Mutational series of a nanobody against a bacterial DUF6883 domain-containing protein

The starting design is a nanobody (VHH) modelled against a bacterial DUF6883 domain-containing protein, which it meets with both its CDR loops and its framework.

Target sequence: MKLPNPNLTVIDESKLTGYCLNMSHSDGRNKARVFQAALGLTQDNAEELRAALLQAVEAYEAIPAKRNRYGQKYVIDFPLERSLQVAIVHSVWIVRDDETFPRLVTCYVL

Starting nanobody sequence: QVQLQESGGGLVQAGGSLRLSCTTSGFTGRIIADSWFRQAPGEEREFVGAIVSRGGRTMYADSVKGRFTISRDNAKNTFYLQMNSLKTEDTAVYYCARYAFSSSGSSYTVWGQGTQVTVSS

Co-folded model of the target and the binder:
């Protein structure tokens, strides 16, 4: 299945620049290190990752994951190729019970 | 020295089936994903499908979903692309690729040489 309302997907830019691609974040720096090592993606390329995530939401199936107290979660794994390097990006999304659109929770390279 | 080699390409009529193999040698790391790509003349390389080592999950491009199946046989160091209900639009050079960690912990991608698949009407 696809995400509900995939065209209304929300990605908070600070989730990418402040966490997933932030080499200085105490919890996120390992994710950021692997993004750089596998694909050469850094904070400076956050918009490129954002675009790839939005494309993936439209192109790939979402698998329902464990709910939390806020809503229903979904996983989308998708390929991302940059400069002949290929990695699989694991992305986690939520549709909150009081909303109708998906929000990015996190993403990282497998 | 890691090497990937595709085999099983060839000429097939539309509606037919073909099975591609990607045999790996010299691999000593941890496999993250094995994948298939294709490239038709004058076009960009297109993702076809992948199998992720954790959980054995598969993913496919929309254009091949329901027709193509990826599988892996670790005992033979080989992964496969089963292509059914082939269309002329599937004509391309097919490449296998492996995304992995080396024993030293660096990630890398290795590509095969490509095998031609031609689907005639």

Numbering is sequential along each chain and follows no antibody scheme. The structures are computed rather than measured, as is every verdict on whether a mutation strengthens, weakens or maintains binding.

Nanobody residues F37, Y99, T109 and W111 gather around V86 on a target strand, while A33, V52 and M59 cover the nearby target I88. Around this hydrophobic patch, nanobody F47 lies against target Y60 and P79, and nanobody I32 against target L110. Salt bridges join nanobody R57 to target D77 and nanobody R45 to target E81. Each mutant below is made from, and compared with, the best nanobody so far, called the incumbent.

(1) R57M, in CDR2, is predicted to be deleterious. The arginine pairs with D77 on a target strand, whereas the mutant cannot be placed on the target with confidence. Methionine is long and flexible but uncharged, so loss of the salt bridge is the likely cause. The starting design remains the incumbent.

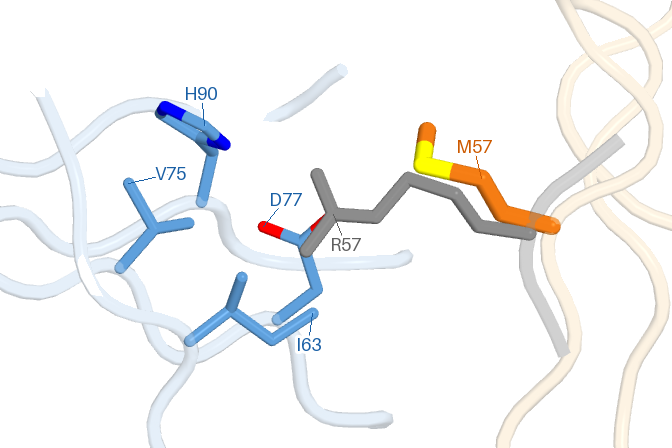
R57M laid onto the earlier design's pose, with the old side chain in gray, the new one in orange, and target I63, V75, D77 and H90 in blue. In every panel, a dashed line is a polar contact in that particular model; the text counts only contacts that most of the models share.

(2) The CDR3 mutation S107M is predicted to be deleterious. Serine only grazes A37 and A38 on a target helix. A longer nonpolar side chain could in principle cover them, but the mutant has no reliable pose, so its contacts offer no explanation. The mutation is dropped.

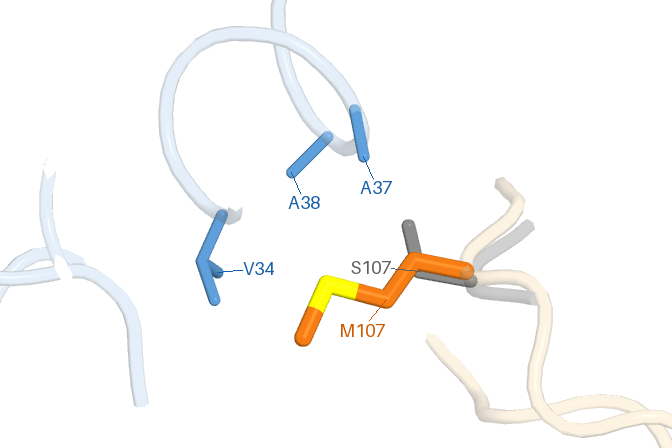
S107M beside target V34, A37 and A38.

(3) For R57I, the prediction is deleterious, and the incumbent stands. Isoleucine is branched and hydrophobic, with no means of replacing the salt bridge to target D77, and the modelled complex becomes uncertain. Together with the methionine mutant, this suggests that position 57 depends on charge more than on nonpolar bulk.

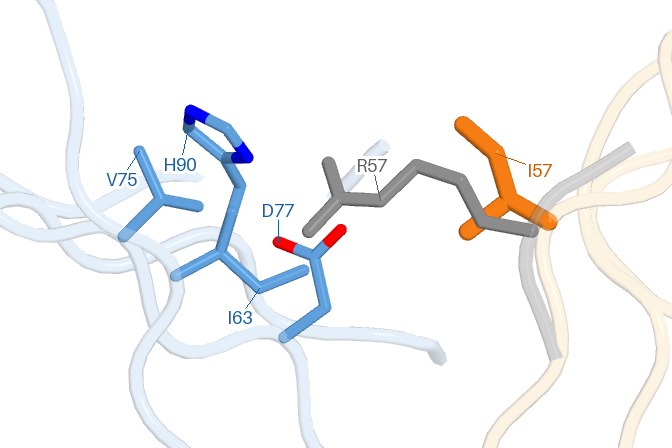
R57I laid onto the earlier design's pose, near target I63, V75, D77 and H90.

(4) F101R, in CDR3, is predicted to be strongly beneficial. Phenylalanine makes no persistent contact with the target, whereas arginine forms a hydrogen bond to the backbone of target L110. Its long side chain ends in hydrogen-bond donors, which probably suit the exposed oxygens at this end of the target chain. The contact between nanobody F47 and target Y60 is lost, but the mutant becomes the incumbent.

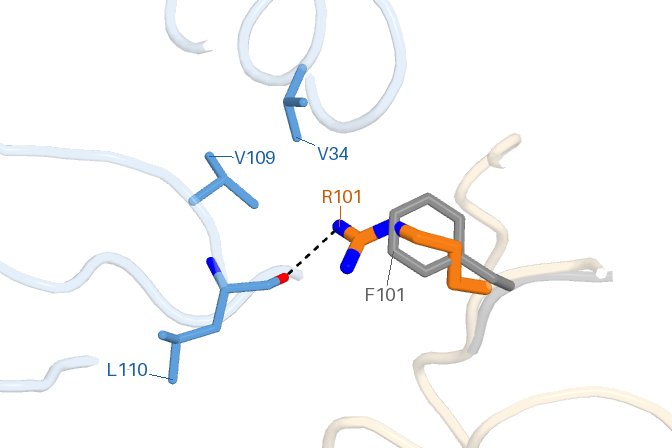
F101R with target V34, V109 and L110.

(5) A strongly deleterious effect is predicted for A33L, in CDR1. Alanine sits against target I88, and with leucine no dependable binding arrangement emerges. The space beside the target strand may be too tight for the larger side chain. Alanine is retained.

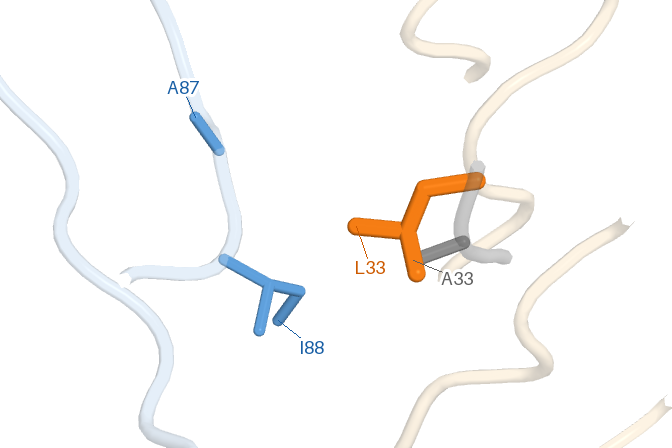
A33L next to target A87 and I88.

(6) S107M, now in the presence of R101, is predicted to be deleterious. Where serine only brushes target V34, methionine rests on target V34 and A38, and nanobody F47 regains target Y60. These added contacts do not explain the result, although confining a long, flexible side chain may cost more than the packing returns. The incumbent is unchanged.

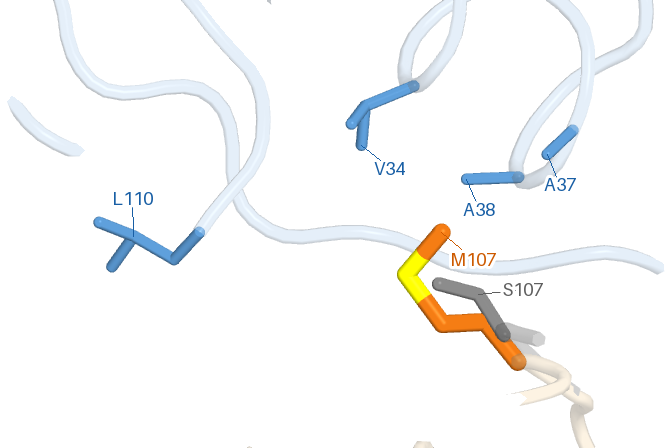
S107M among target V34, A37, A38 and L110.

(7) T109I, in CDR3, is predicted to be strongly deleterious. In the incumbent, threonine lies against target Q85 and V86 and hydrogen-bonds to the V86 backbone. The mutant yields no trustworthy pose. Isoleucine keeps the branched shape but replaces the hydroxyl with a larger nonpolar group, so either lost hydrogen bonding or crowding could be responsible. Threonine stays.

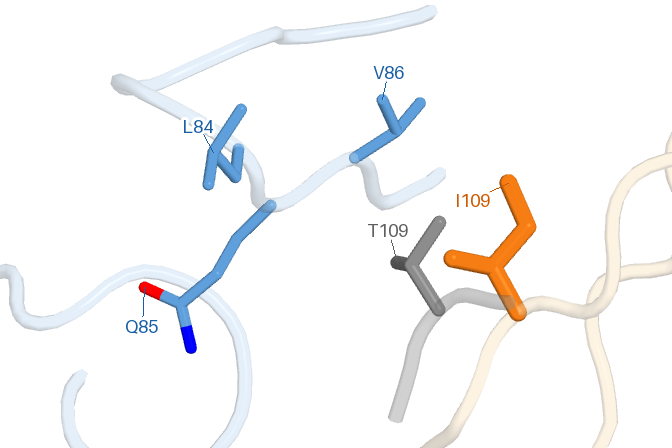
T109I alongside target L84, Q85 and V86.

(8) Together, the CDR3 mutations Y99F, A100L and S102G are predicted to be beneficial. Y99 contacts target V86, A87 and V109 and hydrogen-bonds to the backbone of target L110. Lacking the hydroxyl, F99 instead lies along the nonpolar run of target V86, A87 and I88. Nanobody positions 100 and 102 make no lasting target contact before or after. Elsewhere, nanobody R101 gains a hydrogen bond to the backbone of target V109, and nanobody M59 loses contact with target Y60. This mutant alone cannot show which mutation matters, and all three pass into the new incumbent.

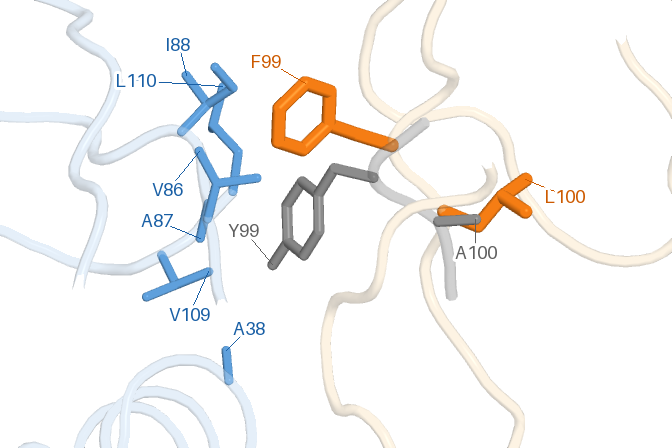
Y99F and A100L with target A38, V86, A87, I88, V109 and L110.

(9) The reversion F99Y is predicted to be strongly deleterious. Tyrosine recovers its hydrogen bond to the target L110 backbone and trades target I88 for V109. Further contacts appear between nanobody A33 and target I88, nanobody S107 and target A38, and nanobody T109 and target Q85, yet they do not compensate. Because L100 and G102 are held constant, this mutant isolates a preference for phenylalanine in this background. A plausible reason is that the hydroxyl draws the ring away from a better fit on the target strand. F99 is kept.

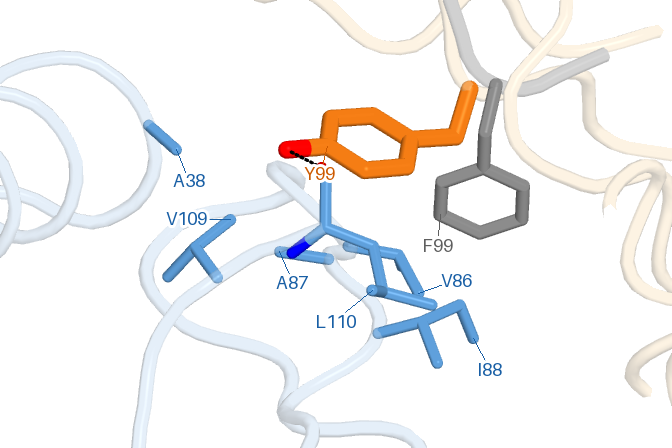
F99Y with target A38, V86, A87, I88, V109 and L110.

(10) Made in the present incumbent, R57I is predicted to be strongly deleterious. This time the mutant can be placed, and isoleucine leans on target I63 while the salt bridge to target D77 disappears. A hydrophobic contact nearby is apparently a poor substitute for pairing with the carboxylate, and arginine remains.

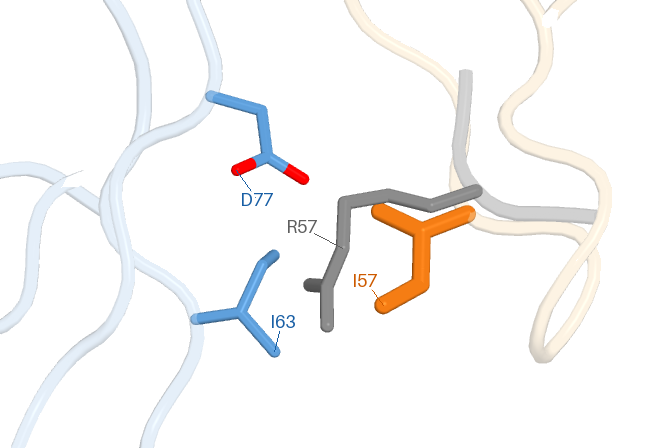
R57I near target I63 and D77.

(11) The prediction for R101Y is strongly deleterious. Arginine now hydrogen-bonds to the backbone of target V109 and L110, whereas the tyrosine mutant has no well-defined position on the target. Both aromatic residues examined here fare much worse than arginine, which suggests that a rigid ring, even with a hydroxyl, cannot match its reach, charge and donor groups. The incumbent keeps R101.

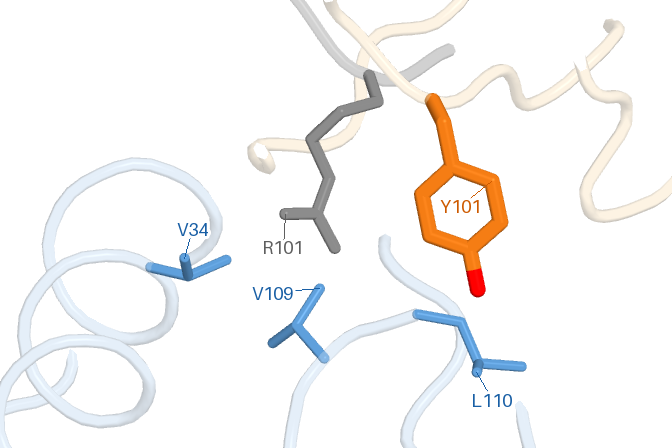
R101Y beside target V34, V109 and L110.

(12) I32L, in CDR1, is predicted to be deleterious and is not adopted. Both isomers touch target L110, so the local contact does not account for the difference. Elsewhere, nanobody V52 gains contact with target D77, and the salt bridge from nanobody R45 to target E81 is lost. The altered branching may shift how the nanobody sits as a whole.

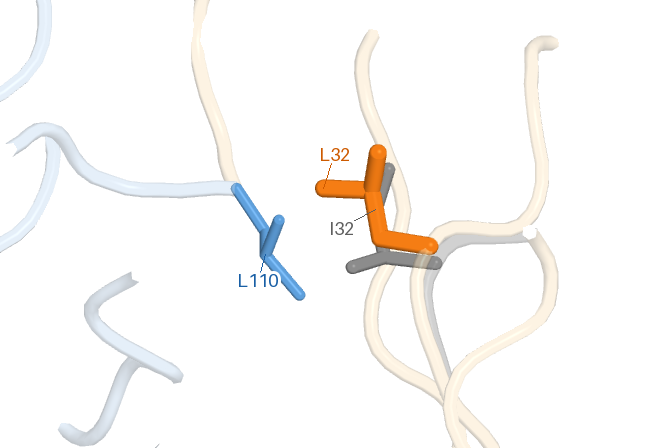
I32L next to target L110.

(13) S106M, in CDR3, is predicted to be neutral. Serine scarcely reaches target A37, and methionine settles against it. Covering this small side chain, probably at the rim of the interface, appears to bring no net gain, so the incumbent stays as it is.

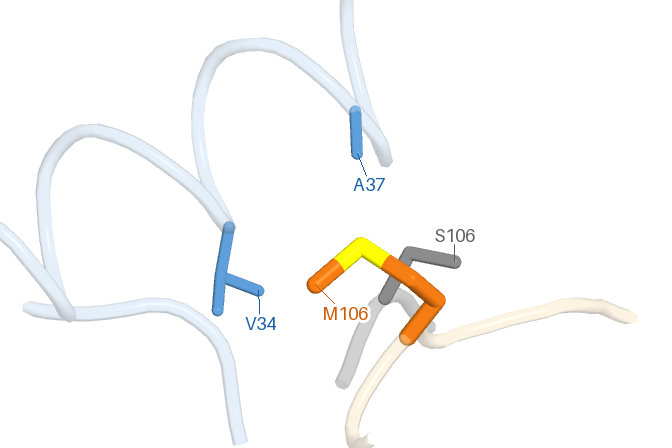
S106M near target V34 and A37.

(14) The combination of I32L, R57Q and S107D is predicted to be strongly deleterious. The nanobody adopts a different pose, in which residue 32 moves from target L110 to target P79. Glutamine at 57 finds no stable partner in place of target D77. Residue 107 leaves the vicinity of target V34, A38, V109 and L110, and as aspartate it touches and hydrogen-bonds to target Y60. I32L and other replacements of R57 are unfavorable on their own, but the effect here cannot be divided among the three mutations. None is carried forward.

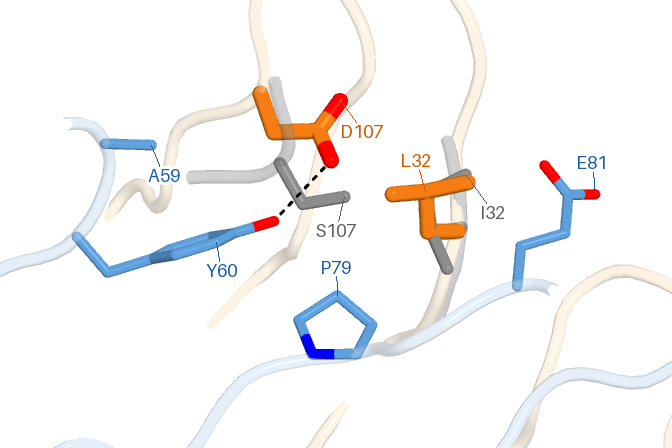
S107D and I32L, with the old nanobody laid onto the new pose, near target A59, Y60, P79 and E81.

(15) A neutral outcome is predicted for S106V. The marginal contact of serine with target A37 gives way to no consistent contact at all. Serine, methionine and valine rank about equally, which suggests that this side chain contributes little to the interface. Serine is retained.

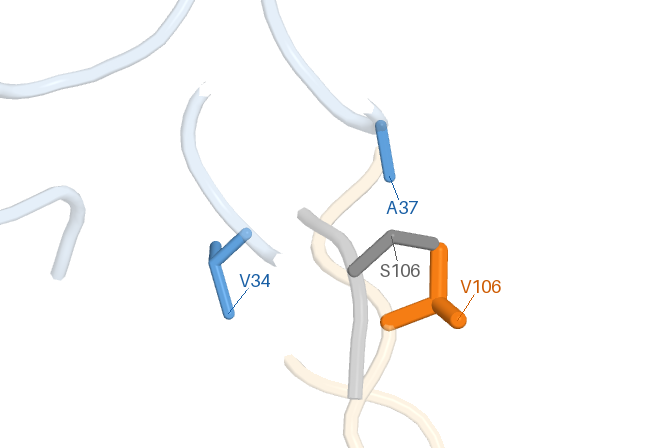
S106V near target V34 and A37.

(16) S107P is predicted to be beneficial. Serine only skims target V34, A38, V109 and L110, whereas proline fits against the helix face formed by target V34, A37 and A38. Its compact ring provides nonpolar surface and restricts the CDR3 backbone, which may explain why it helps where flexible methionine, in earlier backgrounds, does not. Nanobody T109 loses both its packing and its hydrogen bond with target V86, yet the mutant becomes the incumbent.

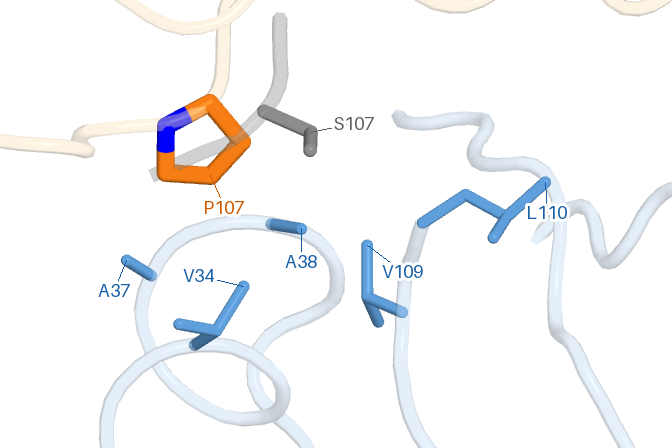
S107P with target V34, A37, A38, V109 and L110.

The best design overall is mutant 16, which carries Y99F, A100L, F101R, S102G and S107P, all in CDR3. It is predicted to bind far better than the starting design, and its interface is modelled with confidence.

Final nanobody sequence: QVQLQESGGGLVQAGGSLRLSCTTSGFTGRIIADSWFRQAPGEEREFVGAIVSRGGRTMYADSVKGRFTISRDNAKNTFYLQMNSLKTEDTAVYYCARFLRGSSGSPYTVWGQGTQVTVSS

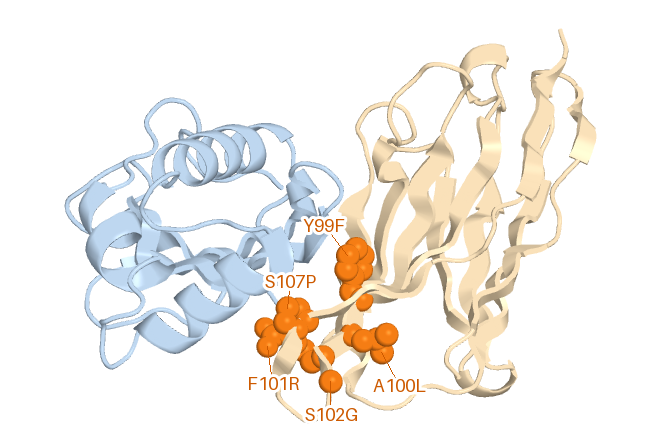
The whole final complex, with the target in pale blue, the nanobody in pale orange, and the side chains that differ from the start as orange spheres.

Against this target, the predictions favor closely fitted nonpolar side chains flanked by arginine anchors. The target strand from V86 to I88 is best served by phenylalanine at nanobody position 99, with framework F37 and W111 also covering target V86. The target helix at V34, A37 and A38 favors a compact, rigid proline at 107. Arginine is preferred at 57, to pair with target D77, and at 101, to hydrogen-bond to the backbone of target V109 and L110. In the final model, nanobody I32 and V52 also cover target L110, nanobody F47 and M59 share the surface around target Y60 and D77 to P79, and nanobody K65 hydrogen-bonds to the backbone of target A59.

On the nanobody, the predictions disfavor uncharged replacements at 57, aromatic rings at 101, tyrosine at 99, leucine at 32 or 33, methionine at 107 and isoleucine at 109. Position 106 tolerates the substitutions examined, and the separate contributions of L100 and G102 are unknown. Added contacts alone are a poor guide, since several mutants gain them with no improvement in predicted binding.